The binder covers a stretch of loop, a short adjoining strand and part of a neighbouring loop on a PAAR domain-containing protein from Enterobacteriaceae. It is a nanobody (VHH) of 126 residues, numbered sequentially along the chain rather than by an antibody scheme. Every structure and effect described here comes from a prediction model, and no binding was measured.

Target sequence: MAKGHYLVMGDRTTCGGRIIEGAEDHQLLGMPVAREGDKVSCGLTPFIYVIQGGILNDTLHGRKLAGTLESFSTCPCKARFISSLPLDTYE

Starting nanobody: EVQLLESGGGLVQAGDSLRLSCAASGRTDSLYAMGWFRQAPGKEREFVAAIDLDDGSTYYADSVKGRFTISRDNAKNTVYLQMNSLKPEDTAIYYCAAQGRRPGPSLKGGTGLGYWGQGTQVTVSS

Computed backbone of the complex, before any changes:
Amino acid sequence: MAKGHYLVMGDRTTCGGRIIEGAEDHQLLGMPVAREGDKVSCGLTPFIYVIQGGILNDTLHGRKLAGTLESFSTCPCKARFISSLPLDTYE
Amino acid sequence: EVQLLESGGGLVQAGDSLRLSCAASGRTDSLYAMGWFRQAPGKEREFVAAIDLDDGSTYYADSVKGRFTISRDNAKNTVYLQMNSLKPEDTAIYYCAAQGRRPGPSLKGGTGLGYWGQGTQVTVSS
């Protein structure tokens, strides 16, 4: 099974954007954890998009946590995320 | 609230030009970006072009660079898409999109974009 990494506000996309939203009451390494539906910028357009796709059965306040295996931006790039959390993994 | 009204679509032949317009009305002073997406039958909606309303920077999909130009009329809250050297693969419904400085709730809708027009059909015959 491939390992996935959790994501936090500030994590980059493969197209040069960043996650710009996260859960206010739950942090990993001092940064709000990202969830499905959180806002994300795009490196190739001026619009703000959202995270689509989340970790099955891993939720916070009714929304799935975002992860490198499942999540992508709804931007035109369909960008993936680059985690800043080397030790916060899931399978 | 913002309403977007597209116009200028139609049936043309390959090599022709068309100019699409999108007029924004309502609370337009909060908008920071406007642009165009298109959706061909059986395909996902794809980005075409956008303009940052604060600094005027323009953005284009690779498939339209050099052929399409986005511009704006500051006085009328209108953006234009000049489409030159049209090809049959440009056939699609073209949607205007706009986003304000306070995007809606992060969970609702799933798109992240604030406002969409109804769409205007562009058909390019060979």
């Amino acid at each position: 099974m491939a390992k996935g990494h959790y994501l936090v506000m500030g994590d980059r996309t493969t197209c040069g954007g960043r996650i710009i939203e996260g859960a206010e009451d739950h942090q990993l390494l001092g940064m709000p954890v990202a969830r499905e539906g959180d806002k994300v910028s795009c490196g190739l357009t001026p619009f703000i998009y959202v995270i689509q796709g989340g970790i099955l059965n891993d939720t916070l306040h009714g929304r799935k946590l975002a992860g490198t295996l499942e999540s992508f931006s709804t931007c035109p790039c369909k960008a993936r995320f680059i985690s800043s959390l080397p030790l916060d993994t899931y399978e | 609230e913002v309403q977007l009204l597209e116009s200028g679509g139609g049936l043309v032949q390959a090599g022709d030009s068309l100019r699409l317009s999108c007029a924004a009305s309502g609370r337009t002073d909060s908008l920071y970006a406007m642009g165009w997406f298109r959706q061909a039958p059986g395909k996902e909606r794809e980005f075409v072009a956008a303009i940052d309303l604060d600094d005027g920077s323009t953005y284009y999909a690779d498939s339209v660079k050099g052929r399409f130009t986005i511009s704006r009329d500051n006085a009328k809250n209108t953006v234009y898409l000049q489409m030159n050297s049209l090809k049959p693969e440009d056939t699609a419904i073209y949607y205007c999109a706009a986003q304000g400085r306070r995007p809606g709730p992060s969970l609702k809708g799933g798109t992240g974009l604030g406002y969409w027009g109804q769409g205007t059909q562009v058909t390019v015959s060979s």

Each mutant is made from the best design so far and compared with it. Mutations always refer to the binder.

## G35R

Problem: What does G35R do at the end of CDR1?

Solution: The mutant ranks far lower and is dropped. Binder Gly35 only grazes target Phe47, and with arginine the model finds no reliable placement for the nanobody. A long, charged side chain probably cannot fit beside that ring.

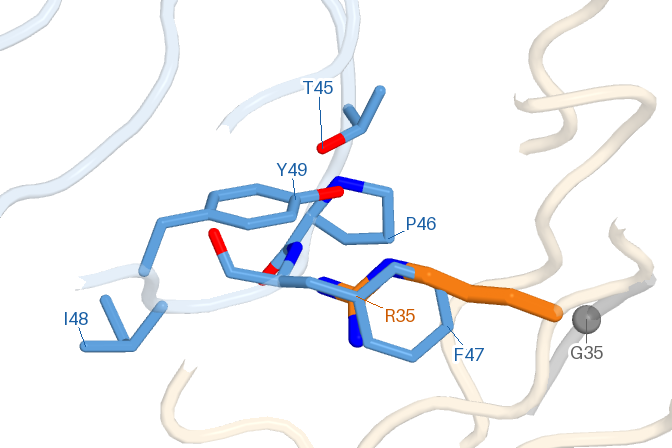
G35R laid onto the earlier pose near target Thr45 to Tyr49, with the old side chain gray, the new one orange and target residues blue. Here and below, any dashes link polar atoms that lie close in one sampled model; the text goes by what most predictions agree on, which may be fewer bonds.

## Y59L

Problem: How does Y59L, in CDR2, affect the design?

Solution: It is predicted to diminish binding greatly and is not kept. Binder Tyr59 lies against target Leu44, Thr45 and Pro46, whereas the leucine mutant has no trustworthy pose. Aromatic rings stack well on proline, and leucine may be unable to replace that broad, flat face.

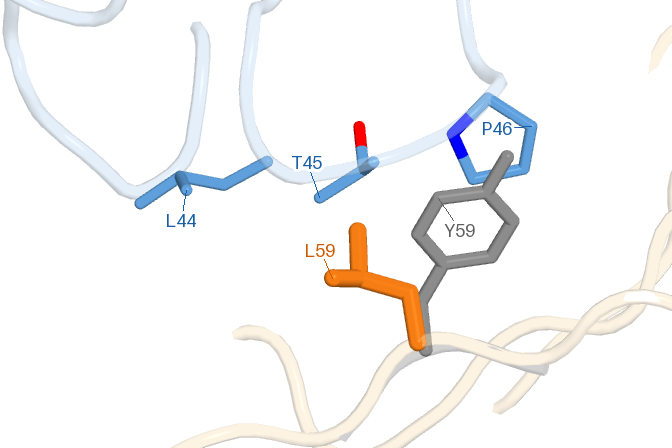
Y59L laid onto the earlier pose, with target Leu44, Thr45 and Pro46.

## L113K

Problem: What follows from L113K in CDR3?

Solution: This mutant is a far poorer predicted binder, so leucine stays. Binder Leu113 rests on target Phe47, and with lysine the docking becomes uncertain. The likely cost is putting a charge, which needs water or a partner, into a nonpolar contact.

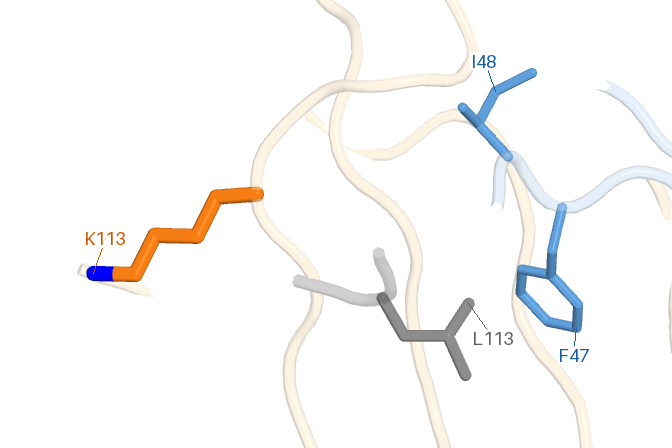
L113K laid onto the earlier pose, with target Phe47 and Ile48.

## Y32F+G35R

Problem: How does the CDR1 pair Y32F+G35R fare?

Solution: The pair is far inferior by the score and is discarded. Binder Tyr32 brushes target Pro46, Phe47 and Ile48, and Gly35 brushes target Phe47; the double mutant cannot be placed with confidence. G35R did the same alone, so this says little about Y32F.

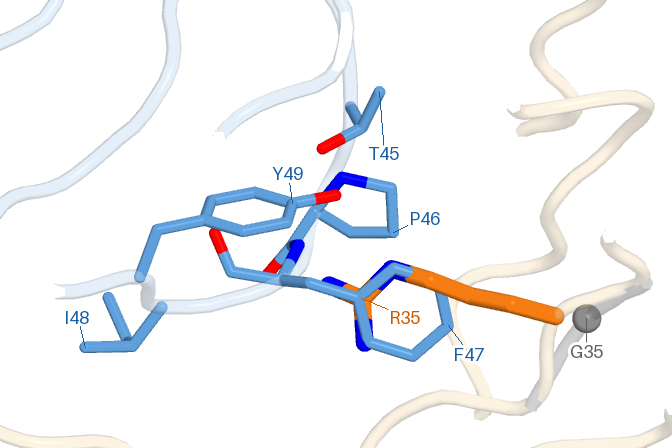
G35R from the double mutant, laid onto the earlier pose near target Thr45 to Tyr49.

## L113I

Problem: What happens with L113I, which exchanges leucine for its isomer?

Solution: The mutant ranks higher and becomes the best design so far. Leucine packs on target Phe47, while isoleucine keeps that contact and adds target Tyr49. Elsewhere, binder Leu107 gains a contact with target Gly37. Branching closer to the backbone seems to suit the two aromatic rings, with no change in size or nonpolar character.

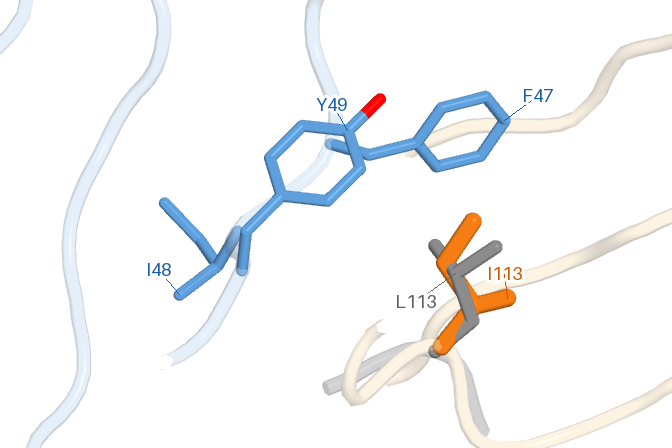
L113I with target Phe47, Ile48 and Tyr49.

## A33D+G35S

Problem: What is the effect of A33D+G35S in CDR1?

Solution: Together they are predicted to diminish binding sharply, and neither is kept. Binder Ala33 sits against target Pro46 and Phe47, with Gly35 at the edge of the same ring. The mutant has no dependable pose. Burying aspartate there is plausibly costly, but serine could also contribute, and the two are not separated.

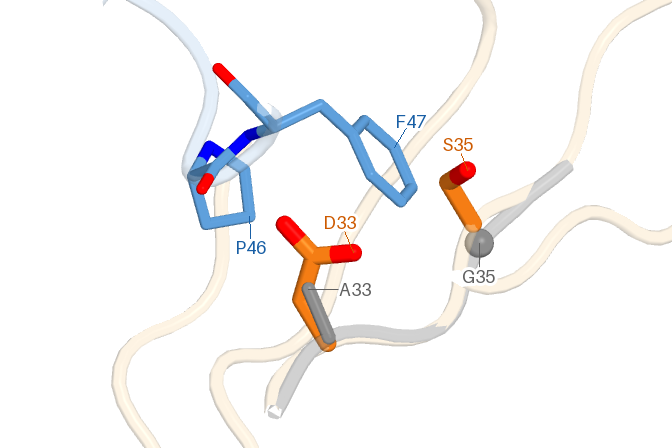
A33D+G35S laid onto the earlier pose, with target Pro46 and Phe47.

## A33W

Problem: How does A33W, from a small side chain to the largest, turn out?

Solution: It ranks far lower, and alanine stays. The close fit of binder Ala33 against target Pro46 and Phe47 gives way to a complex the model cannot settle. Tryptophan normally suits such nonpolar partners, which suggests that space is the limit here.

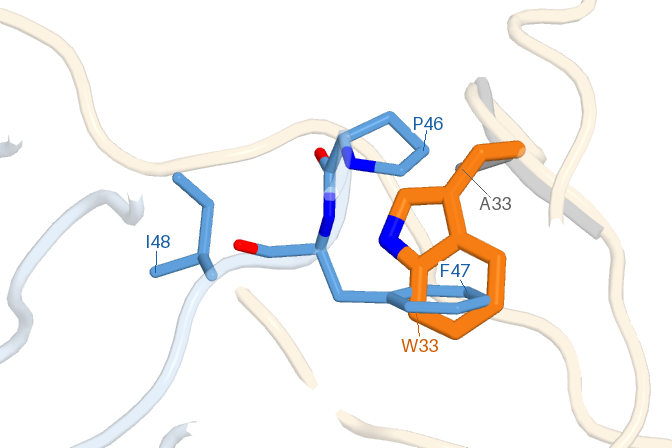
A33W laid onto the earlier pose, with target Pro46, Phe47 and Ile48.

## T111I

Problem: What does T111I change in CDR3?

Solution: The mutant is a poorer predicted binder and is set aside. Binder Thr111 packs on target Tyr49, and its backbone hydrogen-bonds to target Thr74. Isoleucine keeps the bond but packs on Thr74 instead of Tyr49. Threonine's compact shape may fit better between the two.

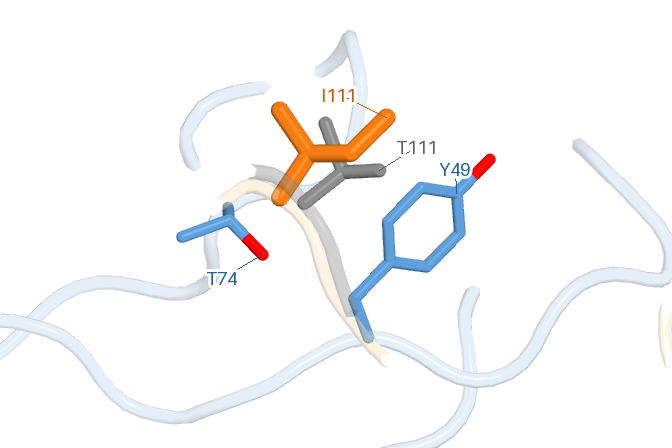
T111I with target Tyr49 and Thr74.

## G35F

Problem: How does an aromatic residue, G35F, fare in CDR1?

Solution: By the score it is far inferior, so glycine remains. The light touch of binder Gly35 on target Phe47 is replaced by no credible pose at all. Since phenylalanine and arginine both do this, bulk is a likelier explanation than charge alone.

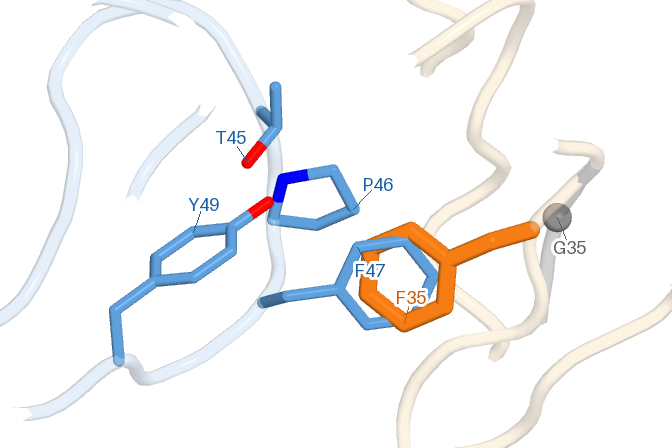
G35F laid onto the earlier pose, with target Thr45, Pro46, Phe47 and Tyr49.

## Y32F

Problem: What does Y32F do on its own?

Solution: It is predicted to boost binding and is carried forward alongside L113I. In the design that already has Ile113, binder Tyr32 hydrogen-bonds to the backbone of target Ile48. Phenylalanine lacks the hydroxyl and packs against Ile48 instead. Nonpolar contact appears to be worth more here than that bond, perhaps because a hydroxyl must shed water to form it.

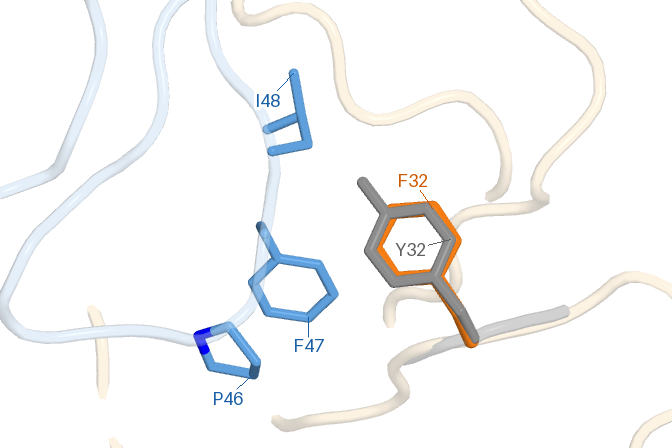
Y32F with target Pro46, Phe47 and Ile48.

## G104L

Problem: What comes of G104L, in the middle of CDR3?

Solution: The mutant ranks about level with the best design so far and is not adopted. Neither glycine nor leucine makes a lasting contact with the target, so the added side chain apparently has nothing to pack against.

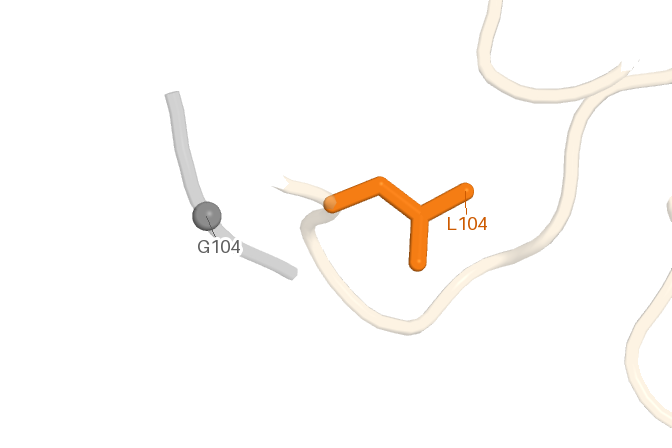
G104L, with the old binder laid onto the new pose and no target residue near enough to draw.

## Y59Q+I113F

Problem: How does Y59Q+I113F, spanning CDR2 and CDR3, compare?

Solution: It is inferior by the score and is dropped. The nanobody adopts a different pose. Binder Tyr59 covers target Leu44, Thr45 and Pro46, but glutamine only skims target Pro46 and Phe47. Binder Ile113 packs on target Phe47 and Tyr49, but phenylalanine only skims Phe47. Both contact patches thin out, and this mutant cannot show which mutation is responsible.

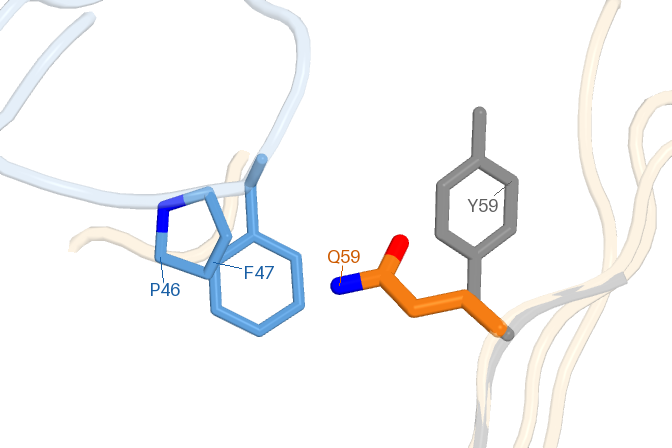
Y59Q near target Pro46 and Phe47, with the old binder laid onto the new pose.

## G104S+L107K

Problem: What is the result of G104S+L107K in CDR3?

Solution: The mutant is a better predicted binder, and both mutations join Y32F and L113I. Binder position 104 has no steady target contact as glycine or serine. Binder Leu107 now just grazes target Arg63, and lysine makes no steady contact. The contacts do not explain the gain. Polar residues may suit an exposed loop, but neither mutation can be credited alone.

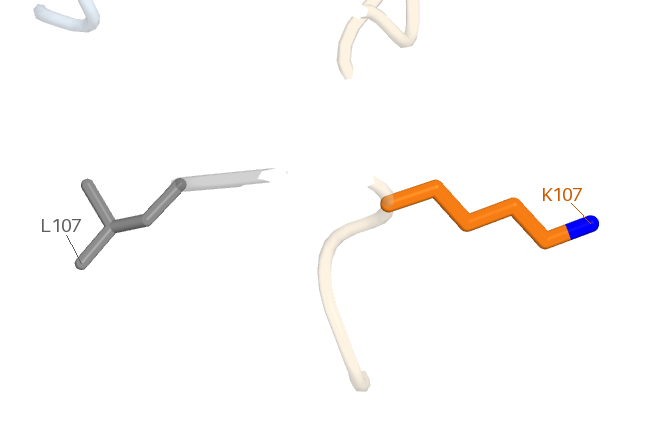
L107K, with the old binder laid onto the new pose and no target residue near enough to draw.

## T111Q

Problem: What does a longer polar side chain, T111Q, do?

Solution: It ranks lower, and threonine is retained. Binder Thr111 now packs on target Tyr49 and Thr74, and its backbone hydrogen-bonds to Thr74 and to the backbone of target Val50. Glutamine loses both bonds and only brushes Val50 and Thr74. With isoleucine also inferior, threonine's small size seems to matter more than polarity alone.

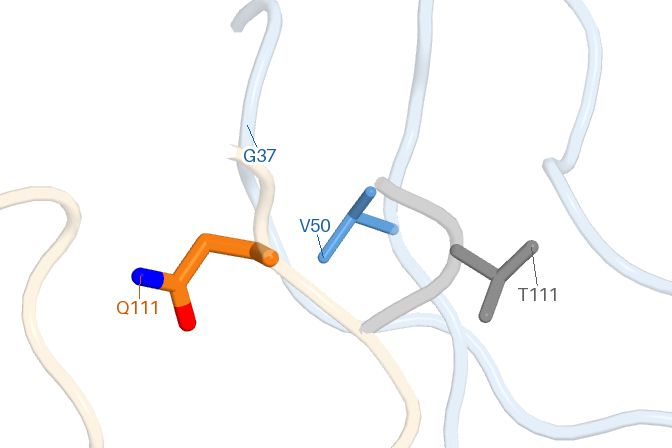
T111Q near target Gly37 and Val50, with the old binder laid onto the new pose.

## I113F

Problem: How does I113F fare as a single mutation?

Solution: A large loss of binding is predicted, so isoleucine stays. Binder Ile113 fits against target Phe47 and Tyr49, while the phenylalanine mutant yields no reliable complex. Taken with leucine and lysine, this suggests a site for a medium-sized aliphatic residue, tolerant of neither a charge nor a rigid ring.

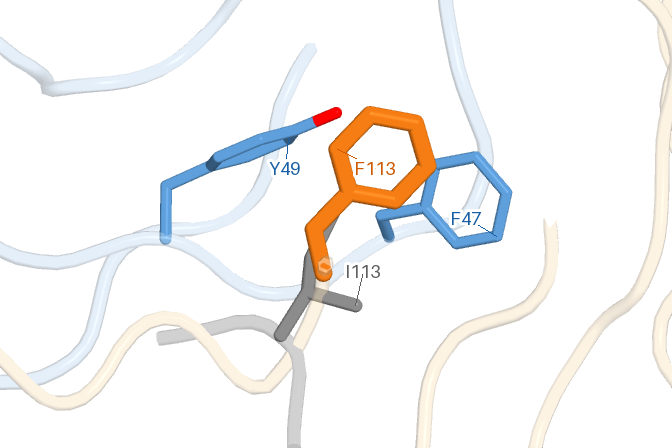
I113F with target Phe47 and Tyr49.

## Y59L in the current background

Problem: What does Y59L do with four other mutations in place?

Solution: Once more it ranks far lower and is rejected. Binder Tyr59 still spans target Leu44, Thr45 and Pro46, and leucine again leaves the pose unresolved. The gains elsewhere apparently do not make up for losing this ring.

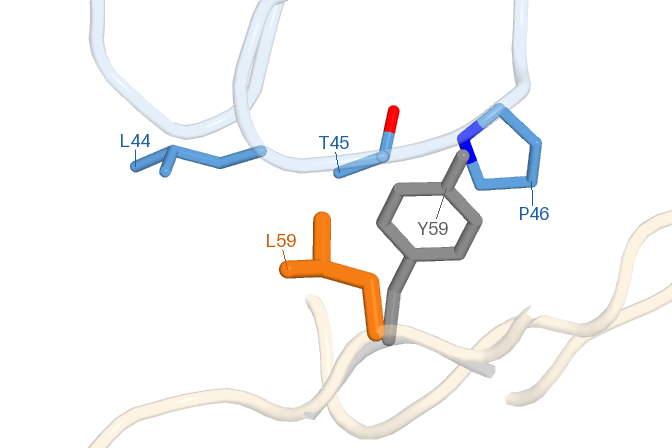
Y59L laid onto the earlier pose, beside target Leu44, Thr45 and Pro46.

## A97G+G112E

Problem: What happens when CDR3 carries A97G+G112E?

Solution: The mutant is a much poorer predicted binder and is not kept. Binder position 97 grazes target Phe47 as either alanine or glycine. Binder Gly112 lightly touches target Ile48 and Val50, whereas glutamate hydrogen-bonds to target Thr74. Meanwhile, binder Thr111 loses its packing on Thr74 and its backbone bonds to Thr74 and Val50. One new bond seems a poor trade for these, though the two mutations are not tested separately.

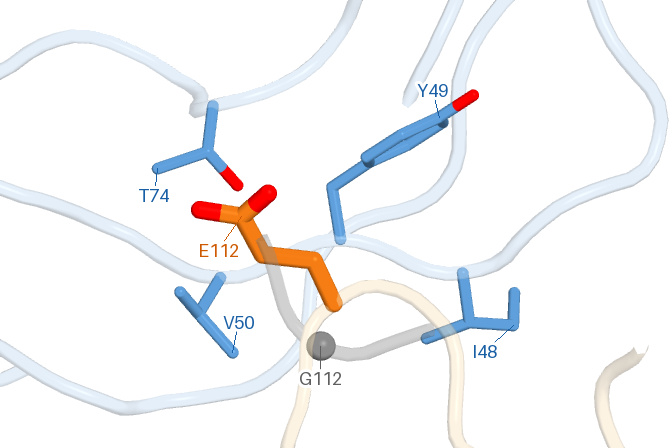
G112E with target Ile48, Tyr49, Val50 and Thr74.

## What the target wants

The best design overall carries Y32F+G104S+L107K+L113I. It ranks far higher than the starting nanobody, and its predicted interface is moderately confident.

Final sequence: EVQLLESGGGLVQAGDSLRLSCAASGRTDSLFAMGWFRQAPGKEREFVAAIDLDDGSTYYADSVKGRFTISRDNAKNTVYLQMNSLKPEDTAIYYCAAQGRRPSPSKKGGTGIGYWGQGTQVTVSS

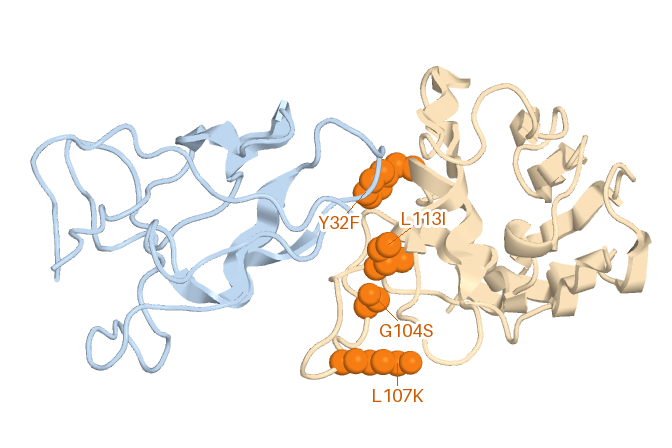
The final complex, with the target pale blue, the binder pale orange and side chains that differ from the start as orange spheres.

The predictions favor a close, mostly nonpolar fit around target Pro46 and Phe47. Binder Ala33 and Ala50 contact both, framework Phe37 meets target Phe47, and the binder's own Phe47 rests on target Thr45 and Pro76. Binder Gln99 packs on target Phe47 and Ile48 and hydrogen-bonds to the Ile48 backbone. Of these binder positions, only 33 was varied.

Among the tested binder positions, the model prefers phenylalanine at 32 against target Ile48, alanine at 33, glycine at 35 and tyrosine at 59 across target Leu44 to Pro46. It also favors isoleucine at 113 against target Phe47 and Tyr49, and threonine at 111 with its backbone bonded to target Val50 and Thr74. Away from the interface, binder Ser104 and Lys107 are favored as a pair.

The predictions argue against bulk or charge at binder positions 33 and 35, removing the ring at 59, lysine or phenylalanine at 113, and changes that loosen the contacts of Thr111.